Student: A phenylalanine stands out on a helix of our target, a Lon N-terminal domain-containing protein from Photobacterium, with leucines and positively charged residues nearby. A 63-residue minibinder is modelled against it.

The target sequence is MTKIALLPHTNHLMPNGRMEITLIEPRHLRMMKDALSEKRRFALCMLNEEQKHAEIKQLPAIATLVRILDFNQTEEGFISLIVEGEHCVKLTAVYHEFDGLFSADVTPLLKWPTQPTDTTTVQLADRLEAYFSSNPDKKAYYDDFPYDDICWVSLRWIEIMPIEVHYKQLLMAQDSPKLTIRFLLKLFENT

The starting binder is MTKKEIKKVARDIIVEELGITPKELFKYFLYKGYLSSIDEGLLKEIENYEDHEDYEEIKEYFE

Predicted starting complex, target first:
């Protein structure tokens, strides 16, 4: 059993995804310091938007292990991290630490293996490219865009989709992107 | 599409693709299964699920 820290967040991170997070609270600065010194890693836990300012009573069973790519100080003196999702982990026990930081015992989930984008799935990649073109701030976090890997494309769509965390958790619990691909294709067919 | 409409469409799509009933999907969310696949036999064994302390909370998210 591996113990890691947890950061609940309303912006969702999947394997190989990138995003910016801002750390304000001392407990989260401690979490970051431990991660940078390789003492203990942390994972991002999904929250629904309505939970943003509420007391957290439960955490979803699947979280994404974080790799810190860069950090900077903001004008306000907070710390900004650019992070990348590594792989998902399954939480087996959750704890409160002395300062309120969540931590957990975890086991790793296998990444979905790469899978070629083909003629039946290429619209998902094309629409994602259009999404990034319309969102240059999010596009800027990435060095490349493997649109030829439908697993990578599907994971980006899971991050973006405005659906409840329970649904995202169910999708990430699958052994392959198959359910996610079929879900996305049907969703876009209805639009 | 509104968030409510997207949520309903997502539920309907997942129910169809997994080949389960909405009741079975609701039970899965209620018990927070960590399954690589949904175990139909296990979900059908849960008889008093409406008495679960989180029933009303999960029902809100499900619908």
């Amino acid at each position: 059993m591996t113990k890691i820290a947890l950061l609940p967040h309303t912006n969702h991170l999947m394997p190989n995804g990138r995003m910016e997070i801002t750390l304000i609270e001392p407990r989260h600065l401690r979490m970051m310091k431990d991660a940078l010194s390789e003492k203990r890693r942390f994972a991002l836990c999904m929250l629904n938007e309505e939970q943003k300012h509420a007391e957290i009573k439960q955490l979803p069973a699947i979280a994404t292990l974080v790799r810190i790519l860069d950090f900077n100080q903001t004008e306000e003196g907070f710390i900004s991290l650019i992070v990348e999702g590594e792989h998902c982990v399954k939480l087996t026990a959750v704890y409160h630490e002395f300062d309120g930081l969540f931590s957990a015992d975890v086991t790793p989930l296998l990444k979905w293996p790469t899978q070629p984008t083909d003629t039946t799935t290429v619209q998902l990649a094309d629409r994602l490219e259009a999404y990034f073109s319309s969102n240059p701030d999010k596009k800027a976090y990435y060095d490349d865009f493997p649109y030829d890997d439908i697993c990578w494309v599907s994971l980006r769509w899971i991050e973006i989709m405005p659906i409840e965390v329970h649904y995202k958790q169910l999708l990430m619990a699958q052994d392959s992107p198959k359910l996610t691909i079929r879900f996305l294709l049907k969703l876009f067919e209805n639009t | 599409m509104t968030k409510k409409e997207i949520k309903k469409v997502a539920r309907d799509i997942i129910v169809e693709e997994l080949g389960i009933t909405p009741k079975e999907l609701f039970k899965y969310f209620l018990y927070k299964g960590y399954l690589s696949s949904i175990d139909e036999g296990l979900l059908k064994e849960i008889e008093n699920y409406e008495d679960h302390e989180d029933y009303e909370e999960i029902k809100e998210y499900f619908e």

How does the binder sit?

Tutor: Its first helix lies across that residue, the target's Phe183, and its second meets the target's His166, Tyr167 and Leu170. All structures and binding outcomes here come from computation, not measurement.

Student: What does p.Ile14Glu do? The binder's Ile14 rests against the target's Tyr167 and Leu170.

Tutor: Computed binding goes down, and the variant has no reliable placement on the target. A carboxylate is probably costly to bury against those hydrophobic side chains.

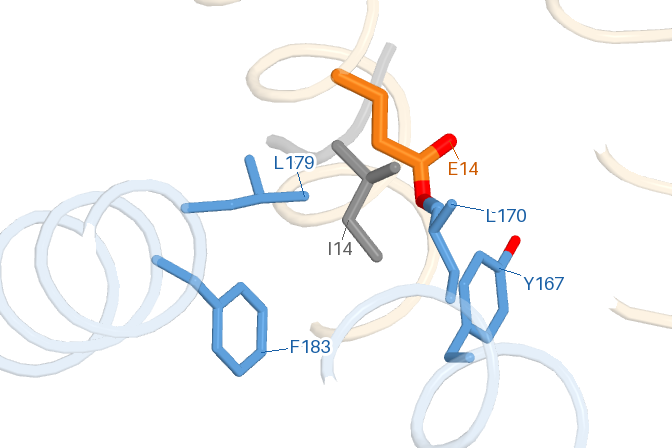
The p.Ile14Glu site near Tyr167, Leu170, Leu179 and Phe183, with the old side chain gray, the new one orange and target residues blue. These views use one predicted model apiece and draw its polar contacts as dashes; a bond that most other predictions lack is treated as absent in the text.

Student: And p.Glu17Pro? Glu17 lies against the target's Leu179 and forms salt bridges with its Arg182 and Lys186.

Tutor: Predicted affinity is lower, with the pose uncertain. Proline cannot form those salt bridges and lacks the backbone hydrogen a helix needs, so either could be responsible.

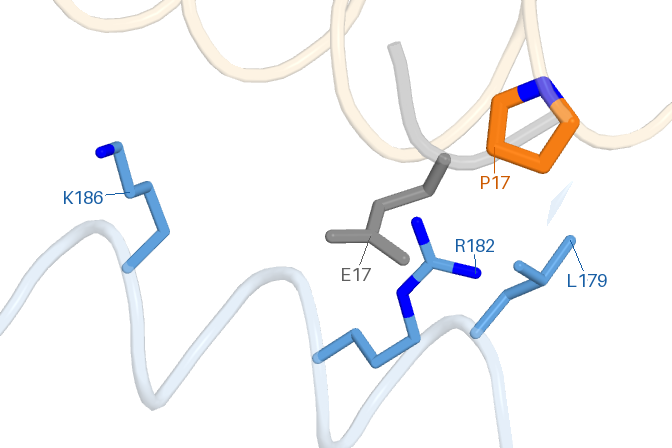
The p.Glu17Pro mutation beside the target's Leu179, Arg182 and Lys186.

Student: The binder's Ile13 contacts the target's Phe183 and Lys186. How does p.Ile13Leu fare?

Tutor: It lowers computed binding, and no dependable pose emerges. Leucine is the same size but branches farther from the backbone, perhaps putting bulk where there is little room.

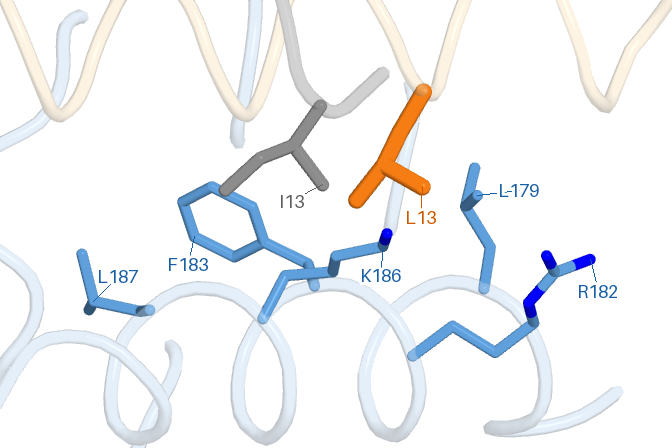
The p.Ile13Leu mutation with the target's Arg182, Phe183 and Lys186.

Student: What about p.Glu16Asp, where the glutamate pairs with the target's Lys186?

Tutor: Predicted affinity is about the same. Aspartate keeps the salt bridge, suggesting that either length of acid will serve. The running best is still the starting design.

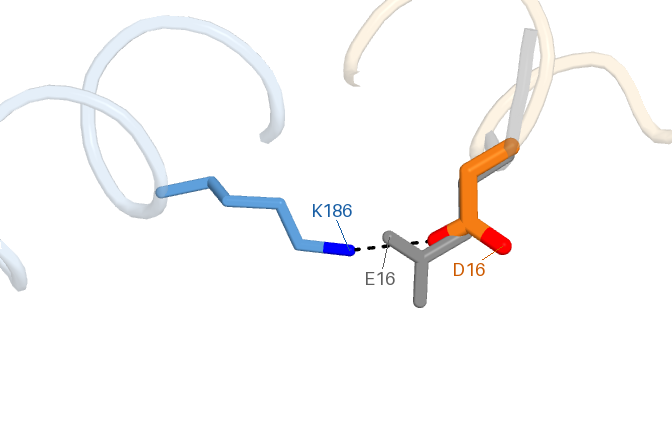
The p.Glu16Asp mutation next to the target's Lys186.

Student: Back at Ile13, against the target's Phe183 and Lys186, what does p.Ile13Val do?

Tutor: Computed binding goes up sharply, making this the running best. Val13 keeps both contacts and adds the target's Arg182. Valine retains isoleucine's branch near the backbone with one carbon fewer, which may let the helix settle closer. That would also fit leucine's result.

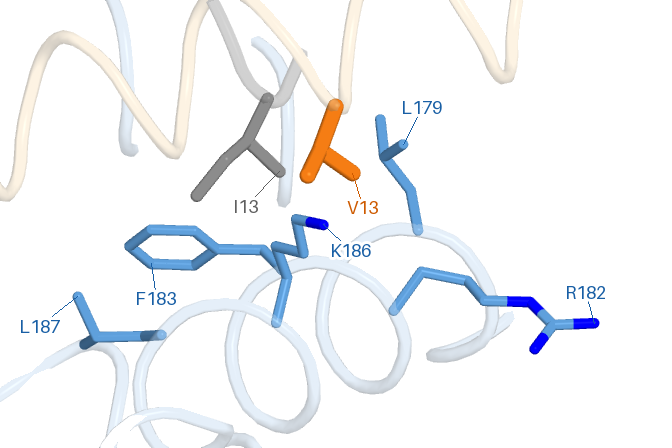
The p.Ile13Val mutation facing the target's Arg182, Phe183 and Lys186.

Student: With Val13 in place, what about p.Ser36Lys? This loop serine only grazes the target's Gln58 and Leu59.

Tutor: There is little change in predicted affinity. Lysine finds no lasting partner and probably stays in water. Other contacts come and go without net benefit, so serine stays.

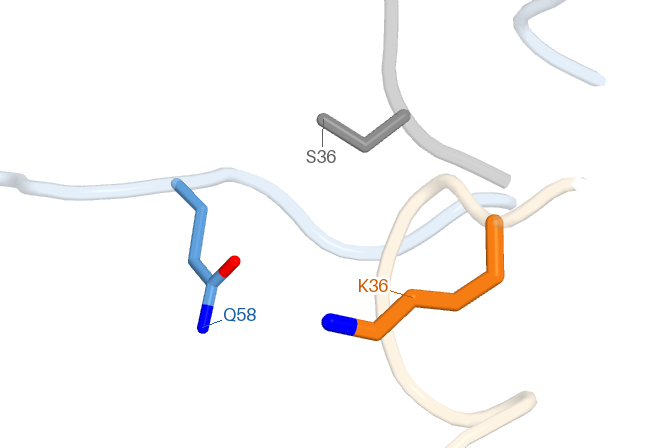
The p.Ser36Lys mutation near the target's Gln58, with the old binder overlaid on the new pose.

Student: In the running best, Ile6 nestles against the target's Pro162, Phe183 and Leu187. What follows from p.Ile6Phe?

Tutor: A steep drop in computed binding, and no trustworthy pose. The ring is hydrophobic too, but probably too large and rigid for that space.

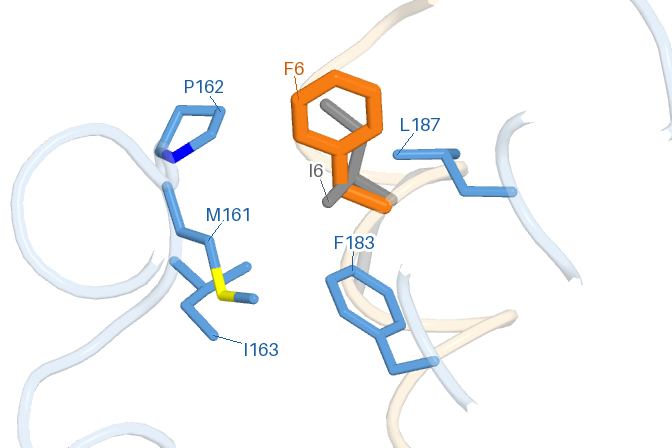
The p.Ile6Phe mutation among the target's Pro162, Ile163, Phe183 and Leu187.

Student: And p.Asp39Leu, at a binder loop position with no consistent target contact?

Tutor: Computed binding holds roughly level. Leucine reaches the target's Gln58, but touching a polar residue at the edge apparently adds little. The mutation is not kept.

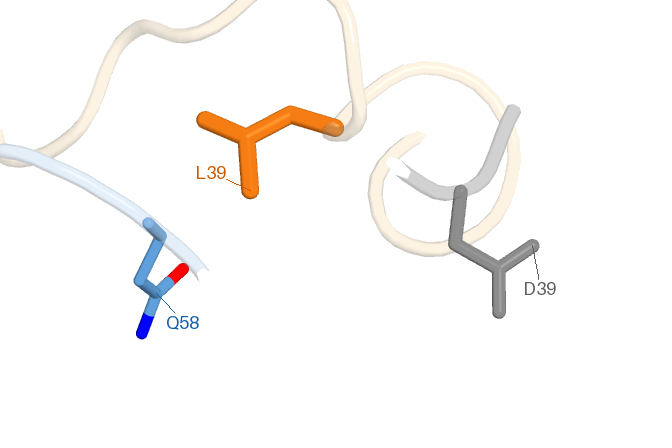
The p.Asp39Leu mutation by the target's Gln58, with the old binder superimposed on the new pose.

Student: Its neighbour Ile38 just brushes the target's Gln58. How does p.Ile38Arg do?

Tutor: Predicted affinity is essentially unchanged, so isoleucine stays. Arg38 meets the target's Tyr95 and makes a backbone-to-backbone hydrogen bond with its Val94. Meanwhile, the binder's Lys7 loses contact with the target's Ile163, and Arg11 loses its hydrogen bond to the target's Tyr167. Gains and losses may cancel.

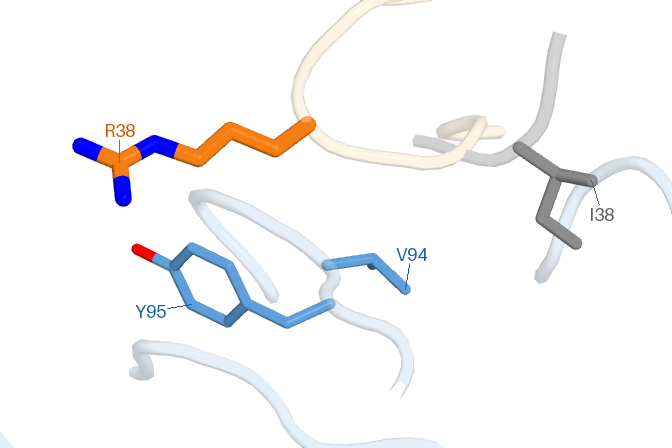
The p.Ile38Arg mutation with the target's Val94 and Tyr95, the old binder laid over the new pose.

Student: Ser37, in the same loop, has no stable contact with the target. What happens with p.Ser37Ala?

Tutor: Computed binding goes down. Alanine makes only glancing contact with the target's Gln58 and Leu59, which does not explain the decline. The serine hydroxyl might help shape the binder's own loop.

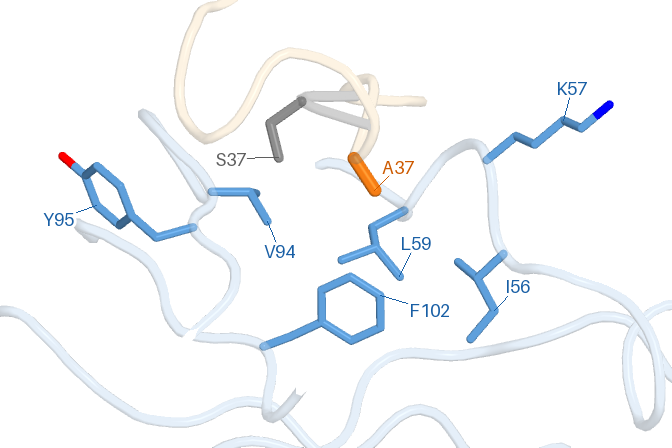
The p.Ser37Ala mutation near the target's Ile56, Lys57, Leu59 and Val94.

Student: On the binder's second helix, Phe29 touches the target's His166, Tyr167 and Leu170. What about p.Phe29Tyr?

Tutor: Predicted affinity is lower. The binder shifts, and Tyr29 retains only His166 of those three. The binder's Gly33 also loses its hydrogen bond to the target's Gln169. The added hydroxyl probably fits poorly in this largely nonpolar spot.

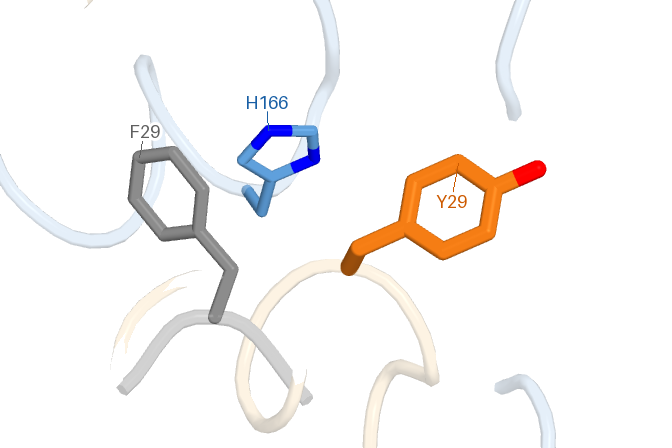
The p.Phe29Tyr mutation beside the target's His166, with the old binder overlaid on the new pose.

Student: Ile14 now sits against the target's Leu170 and Leu179. What does p.Ile14Trp do?

Tutor: Down goes computed binding. Tryptophan keeps both contacts and adds the target's Leu171 and Phe183, but the binder's Phe29 loses Leu170, and its Leu35 loses the target's Val94. The large ring may crowd out other packing. Taken with glutamate, this suggests a need for a medium-sized nonpolar residue.

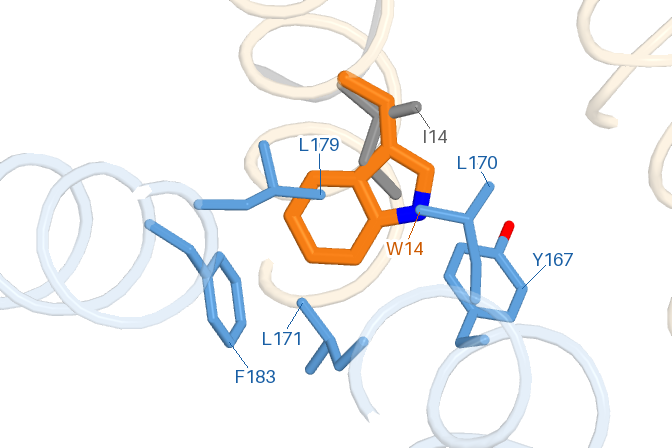
The p.Ile14Trp mutation among the target's Leu170, Leu171, Leu179 and Phe183.

Student: And p.Ala10Lys? The binder's Ala10 faces the target's Tyr167 and Phe183.

Tutor: Predicted affinity is much lower, and the model cannot place the binder with confidence. A methyl group fits by those rings, whereas a long, charged chain probably forces the surfaces apart.

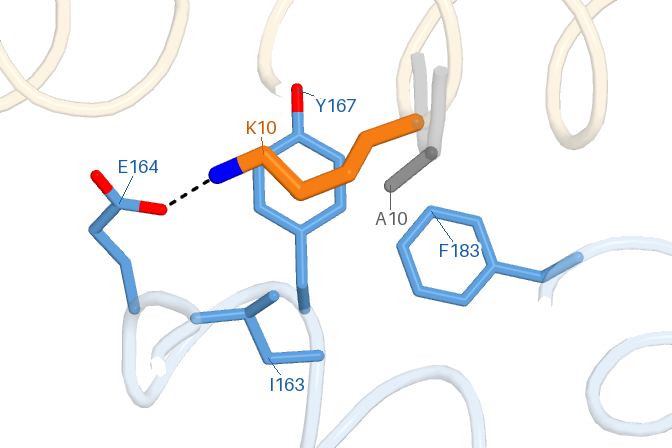
The p.Ala10Lys mutation with the target's Ile163, Glu164, Tyr167 and Phe183.

Student: Tyr61, on the binder's fourth helix, hardly reaches the target's His166. What comes of p.Tyr61Met?

Tutor: Computed binding goes up, and this becomes the running best. Met61 lies against both Glu164 and His166 of the target. The binder also gains a salt bridge from Lys3 to Glu164, a hydrogen bond from Asp54 to the target's Gln58, and contact between Tyr34 and the target's Leu59. Flexible methionine may fit where the stiff ring could not.

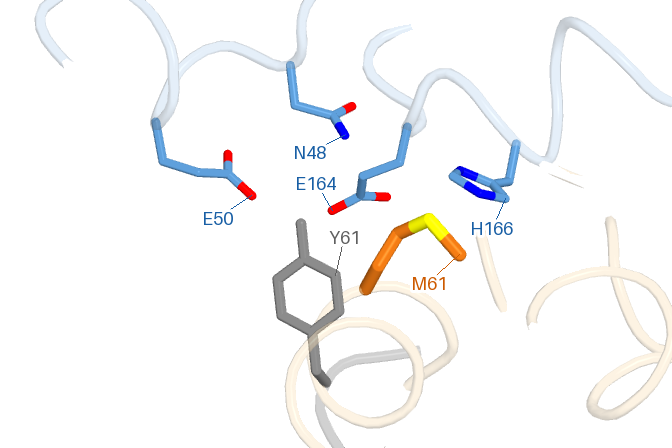
The p.Tyr61Met mutation near the target's Glu164 and His166.

Student: With Val13 and Met61 carried forward, what about p.Glu50Lys? Glu50 is in a binder loop and makes no sustained target contact.

Tutor: Predicted affinity is far lower. Lys50 finds no steady partner either, yet the new Lys3 salt bridge and Asp54 hydrogen bond disappear, as does Ile6's contact with the target's Ile163. Reversing the charge may disturb the binder's own arrangement, though the contacts do not establish a cause.

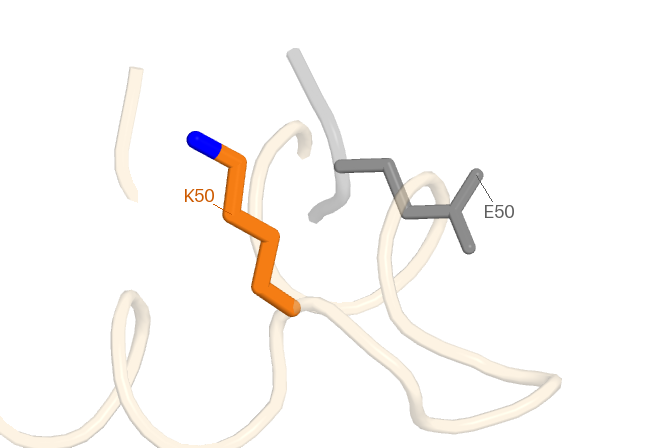
The p.Glu50Lys mutation, with the old binder superimposed on the new pose and no target residue close enough to draw.

Student: Which design is best overall?

Tutor: The one carrying p.Ile13Val+p.Tyr61Met. Its predicted affinity is far higher than that of the start, and its interface is modelled confidently.

Its sequence is MTKKEIKKVARDVIVEELGITPKELFKYFLYKGYLSSIDEGLLKEIENYEDHEDYEEIKEMFE

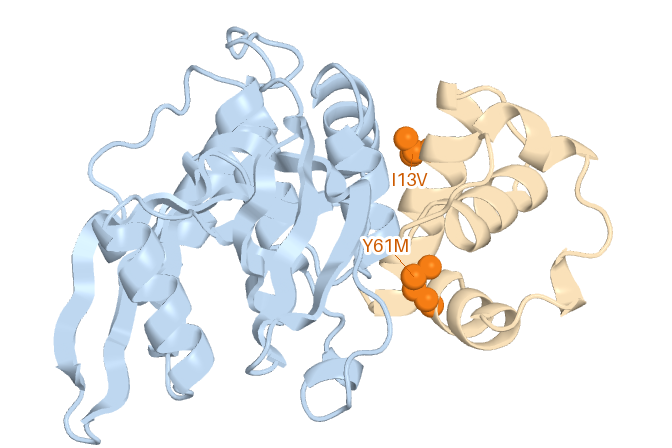
The whole final complex, with the target pale blue, the binder pale orange and the side chains that differ from the start as orange spheres.

Student: So what does this target want from a binder?

Tutor: The predictions favor a closely fitted nonpolar helix face over the target's Tyr167, Leu170, Leu179 and Phe183. On the binder, that means isoleucine at 6 and 14, little alanine at 10 and compact valine at 13. Around this core, they favor phenylalanine at 29 against the target's Leu170, flexible methionine at 61 beside its His166, and an acid at 17 for its Arg182. In the final model, the binder's Lys3 and Lys7 also pair with the target's Glu164.

They disfavor charges or larger rings at the tested core positions, leucine at 13, proline at 17 and a hydroxyl on the ring at 29. The loop mutations at 36, 38 and 39 bring no computed gain, while Ser37 and Glu50 appear worth keeping even without steady target contacts.